# Mutating a minibinder against a Nudix hydrolase domain

The surface this binder covers is a patchwork of strands and loops, offering aromatic rings, prolines and several positively charged side chains. It belongs to our target, a Nudix hydrolase domain-containing protein.

Target sequence: MSNRGITSAGLLLFRRSGDALEVLIAHMGGPFWARKDEGAWSIIKGQYEPPEEPFDAARREFTEETGSPPPTGTPLPLGDVVQGSGKRVTAWAIESDFDPGSIRSQTFTVEWPPRSGKMQEFPEIDRAEWFDADTAKGKLVRAQAAFVDRLVRELGEPAAAE

Starting binder, a helical design of 78 residues: SSEVEEMLQEIMDEYGDEMKKAVGADPNATNEQLAQYMLESLEQSVEALKKHDQPYGEMQAMRNKAEKLLKKVKKENQ

This is the structural model for those sequences.
């Protein structure tokens, strides 16, 4: 019961600029996050349920959240993290040079201010940016920082090591 | 009490500008009324975060603080 709807899948896009590794992350939209920066960014992700495969969900959610087709490069699995609520997130990295200015986010509706009776519409992603790996780790939801560490390991360390 | 007022201020500082505006809108609100409003607003916010697949752990912690505050204020008013 509680495990359904708490599983999400997402994409962590990365690119290289010389020796610099950059990743694309998105600031969570809505009134709860509007004035926050650290811990307020996420990989582009969304919920899914069986029988949808996690990678298929990650690609579908990328399109739903950005309005753009997912990148077609070789996916690198980054495994799972578990967020403080118990929510499991699985991710794949794909090398791409995506333009965050092209994002056209879906919206959601929430009563805001609380108890006001006013239903307001907010984008799911209100902005996205490329950040270097260390900066991205500080901005991401805490548990998701592990995805960046795993990506750096896959890219910055020899894969032949046992 | 000053402890109640400190707890109110902590929650307002953590929750953000909209809570500060709402609390300041009624200068005659009692501490019990403020604590009740805070608890209900935070409960609504937690449910909205859950519904929209956004992290809610910090909001839940603030909601729990507001619940403790309300209990303390009700006890002091007896």
């Amino acid at each position: 019961m509680s495990n359904r709807g708490i599983t999400s899948a997402g994409l962590l896009l990365f690119r290289r600029s010389g020796d610099a590794l950059e990743v694309l992350i998105a600031h969570m939209g809505g009134p709860f996050w509007a004035r926050k920066d650290e811990g307020a960014w996420s990989i582009i992700k969304g919920q899914y349920e069986p029988p949808e495969e996690p990678f298929d969900a990650a690609r579908r959610e990328f399109t739903e959240e950005t309005g753009s087709p997912p990148p077609t490069g070789t996916p690198l699995p980054l495994g799972d993290v578990v967020q403080g609520s118990g929510k499991r997130v699985t991710a794949w990295a794909i090398e791409s040079d995506f333009d965050p200015g092209s994002i056209r986010s879906q919206t959601f509706t929430v009563e805001w201010p609380p108890r006001s009776g006013k239903m307001q519409e907010f984008p799911e992603i209100d902005r996205a940016e490329w950040f270097d790996a260390d900066t991205a780790k500080g901005k991401l939801v805490r548990a998701q920082a592990a995805f960046v560490d795993r990506l750096v390991r896959e890219l910055g360390e020899p894969a032949a090591a046992e | 009490s000053s402890e109640v007022e400190e707890m109110l201020q902590e929650i307002m500082d953590e929750y953000g500008d909209e809570m500060k505006k709402a609390v300041g809108a009624d200068p005659n609100a009692t501490n019990e009324q403020l604590a009740q409003y805070m608890l209900e607003s935070l409960e609504q916010s937690v449910e909205a975060l859950k519904k929209h697949d956004q992290p809610y752990g910090e909001m839940q912690a603030m909601r729990n603080k507001a619940e403790k505050l309300l209990k303390k204020v009700k006890k002091e008013n007896q």

All structures and binding effects described here are predicted by computation, and none is an experimental finding.

At the start, the binder's third helix runs from target P114 and R115 to target F32 and W33, and the loop after it reaches target K45 and K87. Each mutant is made from the best binder so far, called the template, and compared with it. Mutations are carried forward only when the mutant improves on the template.

## M59L

Q: Is M59L expected to keep, gain or lose binding to the target?

A: It is likely to lose binding. In the binder's fourth helix, leucine rests against target F32 just as methionine does. Elsewhere, binder L49 loses touch with target W33, and binder H52 loses its hydrogen bond to the backbone of target T109. The branched side chain may fit less comfortably, so M59 stays.

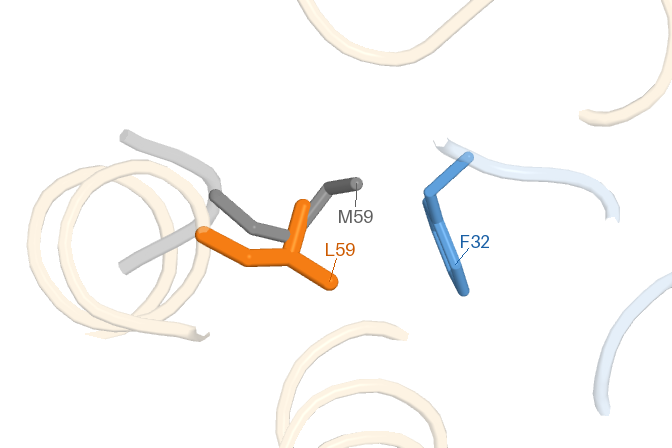
M59L beside target F32, with the old side chain in gray, the new one in orange and the target in blue. Only one of the repeated predictions is pictured each time, with dashes for its possible hydrogen bonds; the text goes by what most predictions agree on, which may be fewer bonds.

## D17Q

Q: Does D17Q enhance predicted binding?

A: No, it stays about the same. Neutral glutamine gives up the salt bridge between binder D17 and target R35, which suggests that this pair contributes little. The bond from binder H52 to target T109 also disappears, so losing that bond need not be costly.

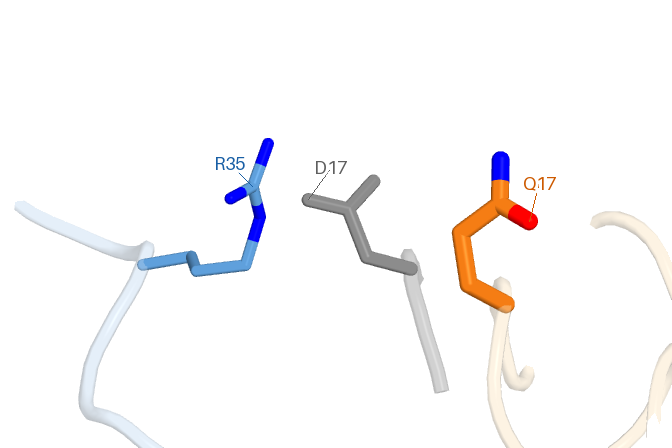
D17Q beside target R35.

## Y15W/E18P/L49F

Q: How would Y15W/E18P/L49F change the interaction?

A: It is predicted to weaken it greatly, leaving no reliable bound arrangement. In the template, binder Y15 grazes target P114, binder E18 lies against target W112, and binder L49 meets target F32 and W33. Proline may disturb the second helix, or the larger rings may crowd the interface; we cannot separate these effects.

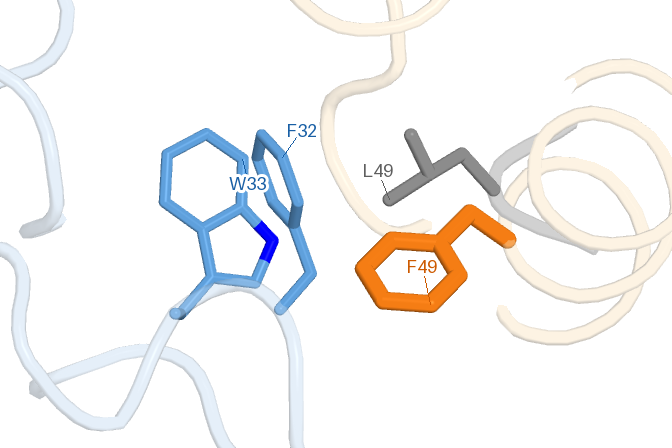
L49F with target F32 and W33.

## S45A

Q: Does S45A reduce the binder's predicted affinity?

A: Yes, it does. Alanine keeps serine's contact with target F32. Binder Y37 gains a hydrogen bond to the backbone of target P114, while binder Q44 loses its packing on that proline and binder H52 its bond to target T109. The serine hydroxyl may help position the third helix.

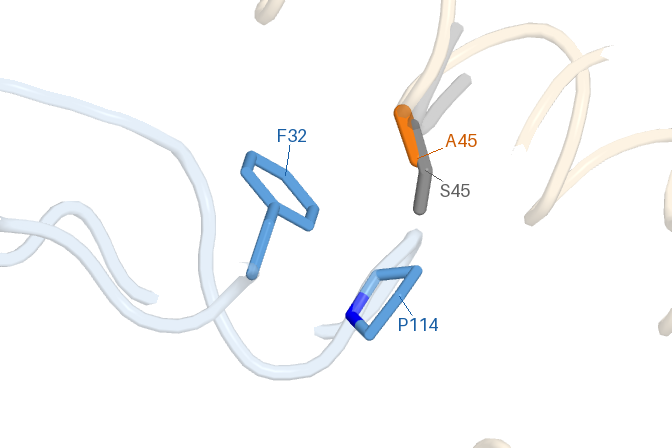
S45A with target F32 and P114.

## Q54M

Q: Should we consider Q54M a downgrade from the template?

A: Yes, a severe one is predicted, and the mutant cannot be placed on the target with confidence. In the binder's loop, Q54 forms hydrogen bonds with target W33 and the backbone of target G29. Methionine has similar reach but lacks the amide, so those bonds probably matter.

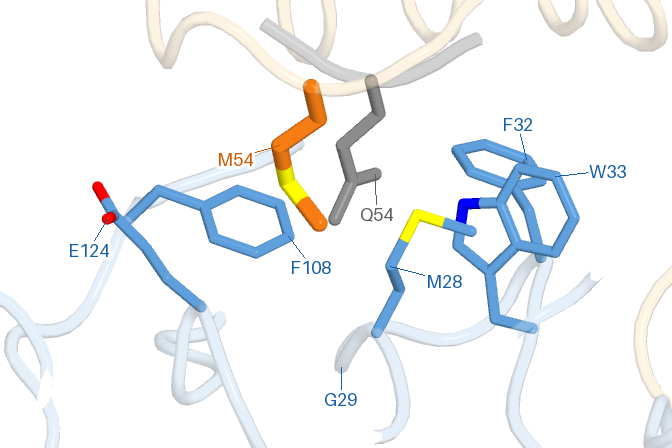
Q54M among target M28, G29, F32, W33, F108 and E124.

## S41K

Q: Might S41K be expected to bind more poorly?

A: Yes, far poorer binding is expected, with no dependable complex to inspect. Binder S41, in the third helix, only brushes target P114 and R115. A long, positive lysine could crowd this spot and repel the arginine.

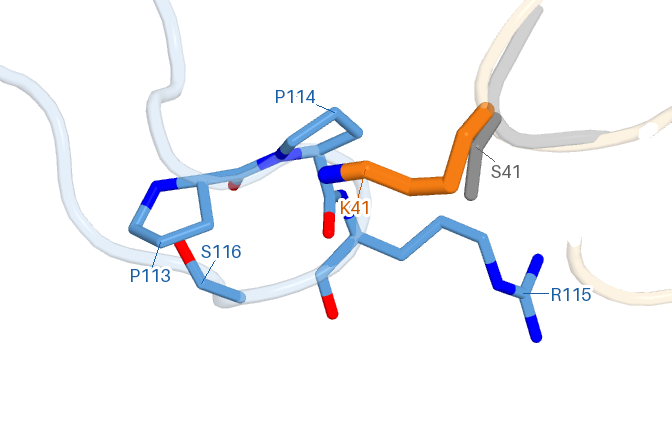
S41K laid onto the template's pose, near target P113, P114, R115 and S116.

## M59Q

Q: Would you expect M59Q to keep, gain or lose binding?

A: A loss is predicted. Glutamine gives up methionine's packing against target F32 and finds no steady replacement. Binder Y37 gains a bond to the backbone of target P114, and binder H52 loses its bond to target T109. Taken with M59L, this suggests that the site prefers a side chain both nonpolar and flexible.

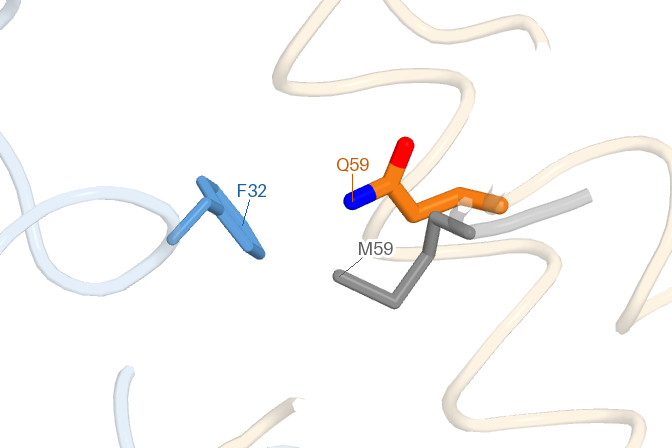
M59Q beside target F32.

## Q44V

Q: Does Q44V enhance binding to the target?

A: No, it reduces predicted binding. From the third helix, binder Q44 lies against target P114 and forms hydrogen bonds with target E111 and the backbone of target R115. Valine keeps none of this, presumably being too short and nonpolar. Binder H52 also lets go of target T109, and new packing between binder Y15 and target W112 does not compensate.

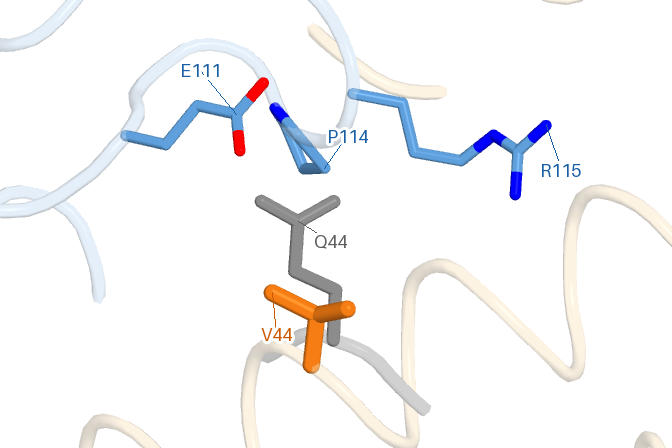
Q44V with target E111, P114 and R115.

## Y37N

Q: What would Y37N do to the interaction?

A: It is predicted to strengthen it. Tyrosine, in the binder's third helix, simply leans on target R115; asparagine keeps that contact and adds a hydrogen bond. An amide oxygen is a good acceptor for arginine, which plausibly outweighs the packing that binder E40 loses with the same residue. This mutant becomes the template.

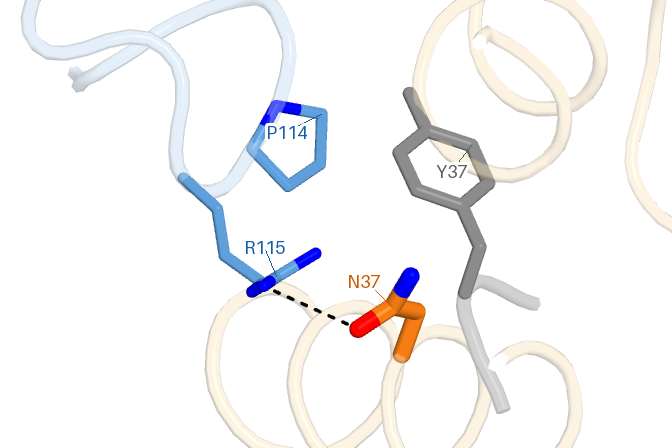
Y37N with target P114 and R115.

## Q44I/S45A/L49F

Q: Does Q44I/S45A/L49F lower affinity for the target?

A: Yes, predicted affinity falls sharply, and no trustworthy placement emerges. Isoleucine cannot make the bonds from binder Q44 to target E111 and R115, while the other mutations alter the face presented to target F32 and W33. S45A was already unfavorable alone, but each mutation's share here is unknown.

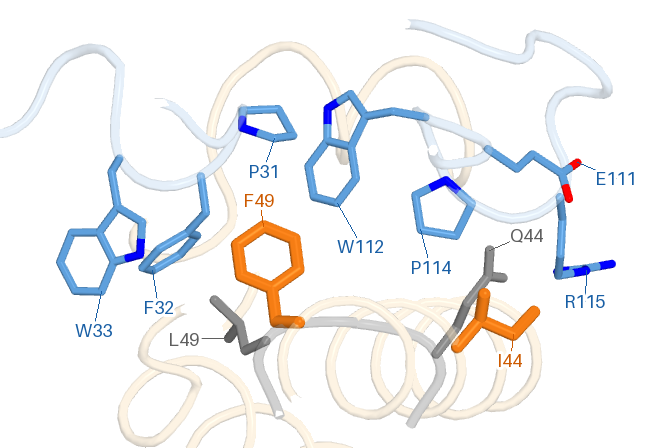
L49F and Q44I with target residues including F32, W33, E111 and R115.

## M19F

Q: Is M19F a step down from the template?

A: No, it is a predicted upgrade. Methionine in the binder's second helix hardly reaches target P114, whereas phenylalanine settles against both that proline and target W112. A flat aromatic ring suits such neighbors.

The binder's first helix also engages: its D13 backbone bonds to target R35, its E14 forms a salt bridge with target K36, and its Y15 rests on that lysine. M19F joins Y37N in the template.

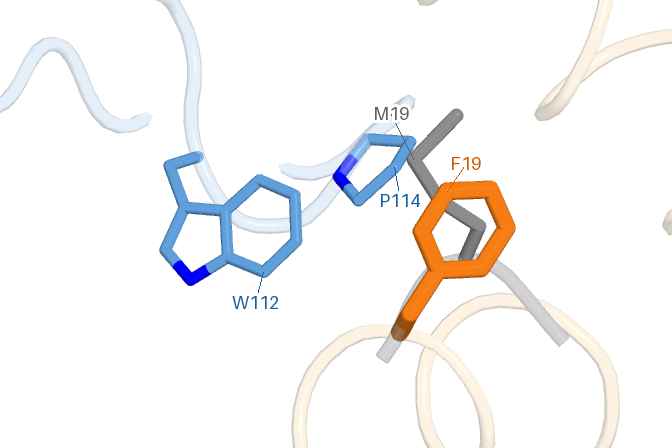
M19F with target W112 and P114.

## G16T/E40G/S41E

Q: Should we expect poorer binding from G16T/E40G/S41E?

A: Yes, much poorer, and the modelled position is uncertain. In the template, binder G16 skims target R35, binder E40 forms a salt bridge with target R115, and binder S41 touches target P114. Glycine at 40 removes that charge and may loosen the helix, while the other mutations add bulk. Any of these could contribute.

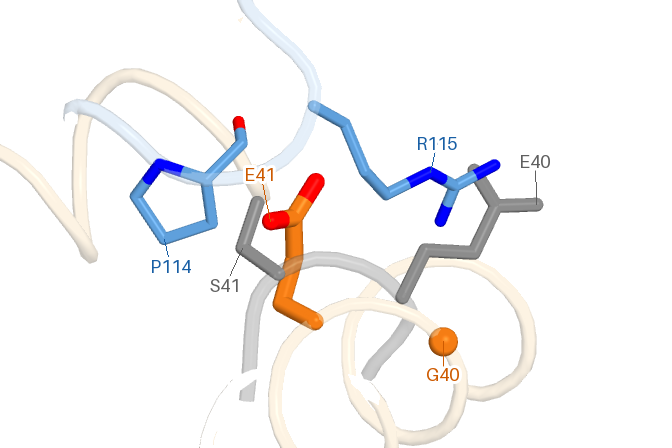
S41E and E40G with target P114 and R115.

## A48T

Q: Is A48T likely to keep, gain or lose binding?

A: It is predicted to keep it. Threonine retains alanine's contact with target F32 and also reaches target V110. However, binder E18 parts from target P113, and binder A22 from target P114 and R115. The gain and losses may cancel, and the template keeps A48.

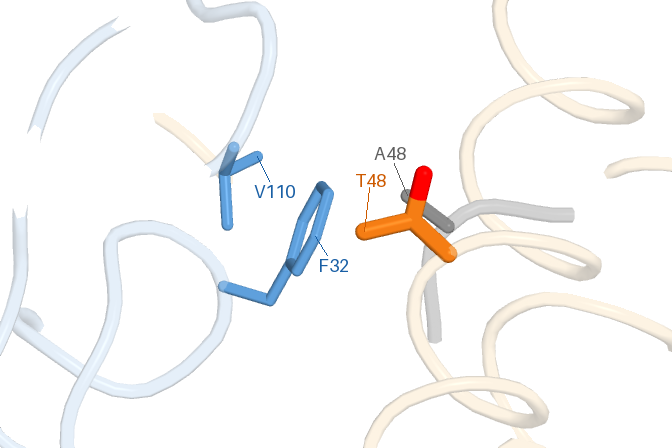
A48T with target F32 and V110.

## Y15R

Q: Does Y15R improve binding?

A: No, predicted binding drops steeply, and no convincing complex results. Binder Y15 sits against target F32 and K36 in the template. Arginine removes the ring and brings positive charge near target R35 and K36, so lost packing and repulsion are both plausible causes.

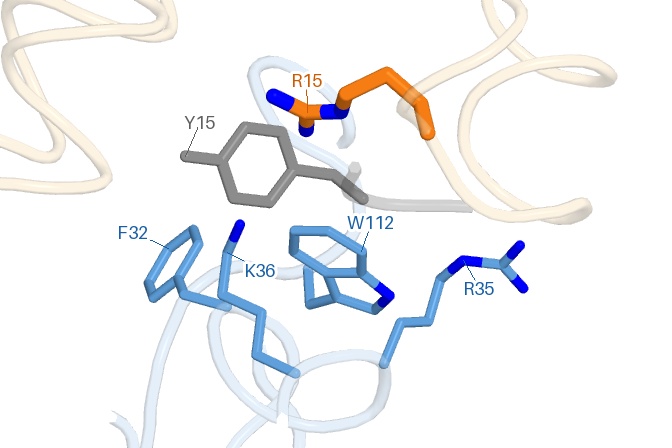
Y15R laid onto the template's pose, near target F32, R35, K36 and W112.

## Q9E/M12A/A22S

Q: How would Q9E/M12A/A22S alter the interaction?

A: It is predicted to strengthen it, though the contacts do not explain why. Binder position 9 still has no steady partner, and position 12 still only grazes target R35. Binder S22, like alanine before it, meets target P114 and bonds through its own backbone to target R115. All three mutations enter the template, with none singled out for credit.

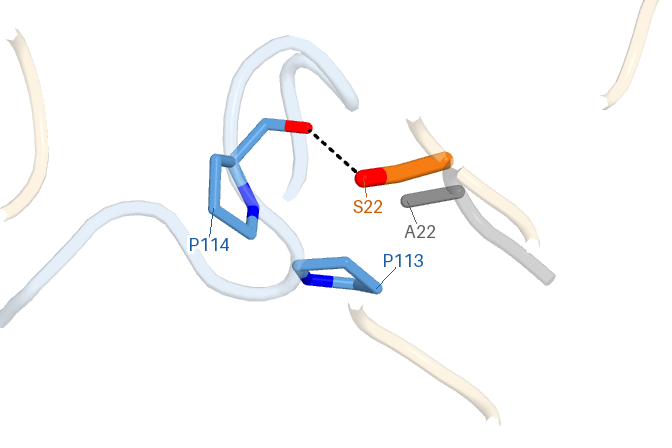
A22S with target P113 and P114.

## A12L/S41E/H52N

Q: Does A12L/S41E/H52N reduce predicted affinity?

A: Yes, greatly. Binder position 12 stays at the edge of target R35. Glutamate at 41 keeps serine's contact with target P114 and adds packing and a salt bridge with target R115, while binder E18 gains packing against target W112.

Against this, asparagine at 52 keeps histidine's contact with target F108 but not its bond to target T109. Binder S22 also loses its bond to target R115, and binder Q44 its contact with target P114. The new salt bridge may come at its neighbors' expense, although no single cause is isolated.

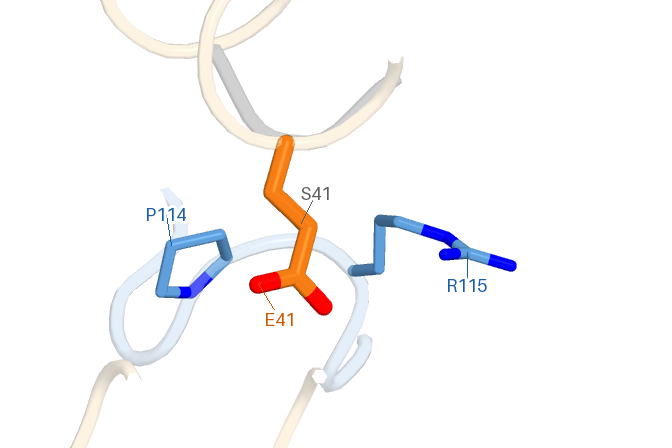
S41E with target P114 and R115.

## D53L

Q: Should D53L count as a downgrade?

A: Yes, a large one is predicted, with no well-defined binding position. In the template, binder D53 forms salt bridges with target K45 and K87 and hydrogen bonds with target S8 and Q47. Leucine's side chain can do neither, and would probably leave this polar, positive site unsatisfied.

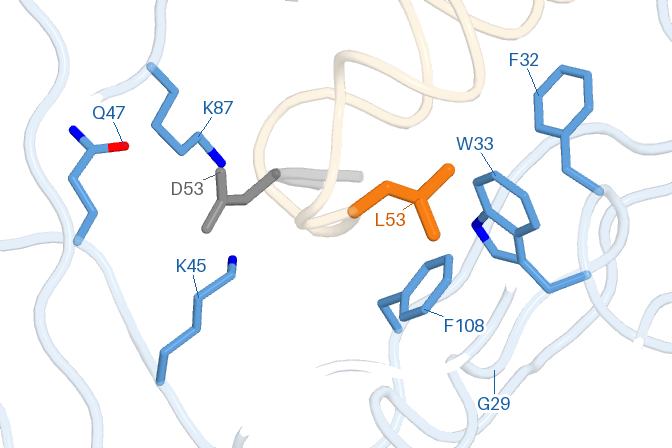
D53L among target residues including K45, Q47 and K87.

## D13Y/G16E/H52G

Q: Might D13Y/G16E/H52G bind the target more poorly?

A: Yes, far poorer binding is expected. Binder E16 makes a salt bridge with target R35, which glycine scarcely reached, but position 13 loses its backbone bond to that arginine. Glycine at 52 gives up the bond to target T109 and most contact with target F108.

Elsewhere, binder A48 and Q54 gain contacts, while binder E18, Q44 and E58 lose links to target W112, P114 and K36, respectively. Removing the histidine may matter, but it is not tested alone.

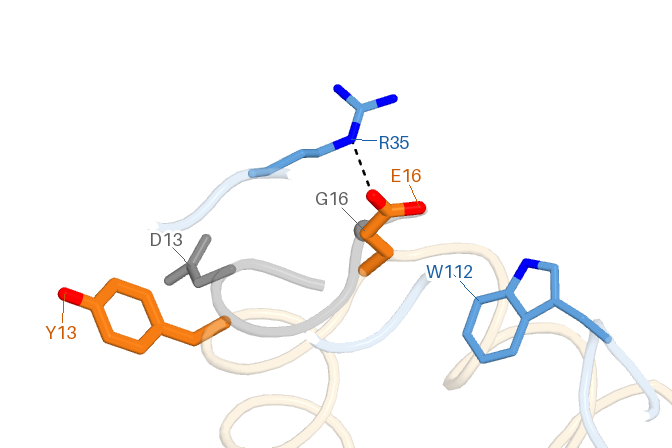
G16E and D13Y with target R35 and W112.

## L49M

Q: Do we expect L49M to keep, gain or lose binding?

A: We expect it to keep it. Methionine lies against target F32 and W33 just as leucine does, suggesting that either nonpolar chain can cover these rings. The template retains L49.

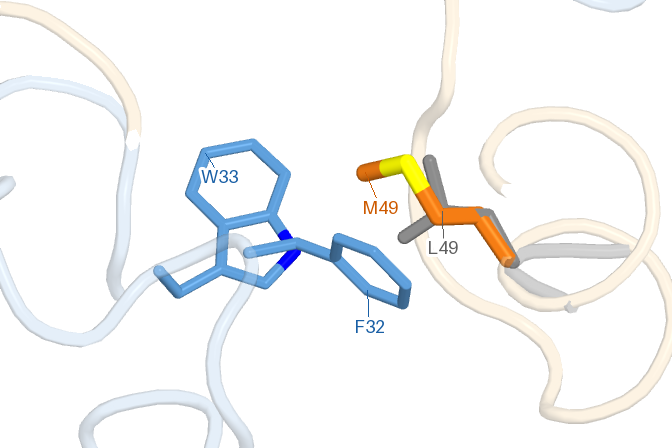
L49M with target F32 and W33.

## The final design: Q9E/M12A/M19F/A22S/Y37N

The best design overall is: SSEVEEMLEEIADEYGDEFKKSVGADPNATNEQLAQNMLESLEQSVEALKKHDQPYGEMQAMRNKAEKLLKKVKKENQ

It is predicted to bind far better than the starting binder, and its interface is modelled with confidence.

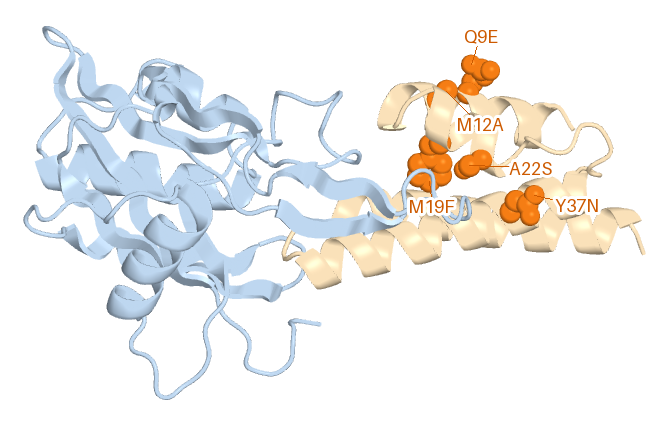
The final complex, with the target in pale blue, the binder in pale orange and the side chains that differ from the start as orange spheres.

## What this target wants from a binder

The predictions favor a loop with well-matched polar groups: aspartate at binder position 53 for target K45 and K87, and glutamine at 54 for target G29 and W33. A nonpolar replacement at either is very costly.

Around target F32 and W33, they favor mostly nonpolar cover from the binder: leucine or methionine at 49, methionine at 59, alanine or threonine at 48, and tyrosine at 15. At 45, however, serine does better than alanine. Binder H52, against target F108, seems worth keeping, though that evidence comes only from combined mutations.

Along target E111 to R115, they favor an aromatic ring at binder position 19 and hydrogen-bonding amides at 37 and 44, with a small serine left at 41. Q9E/M12A/A22S is favored as a set.

The predictions argue against long, positive side chains at binder positions 15 and 41, near the target's own positive charges. They also caution against valuing a salt bridge in isolation: the one from binder D17 appears dispensable, and new ones at binder positions 16 and 41 do not rescue mutants that lose established contacts.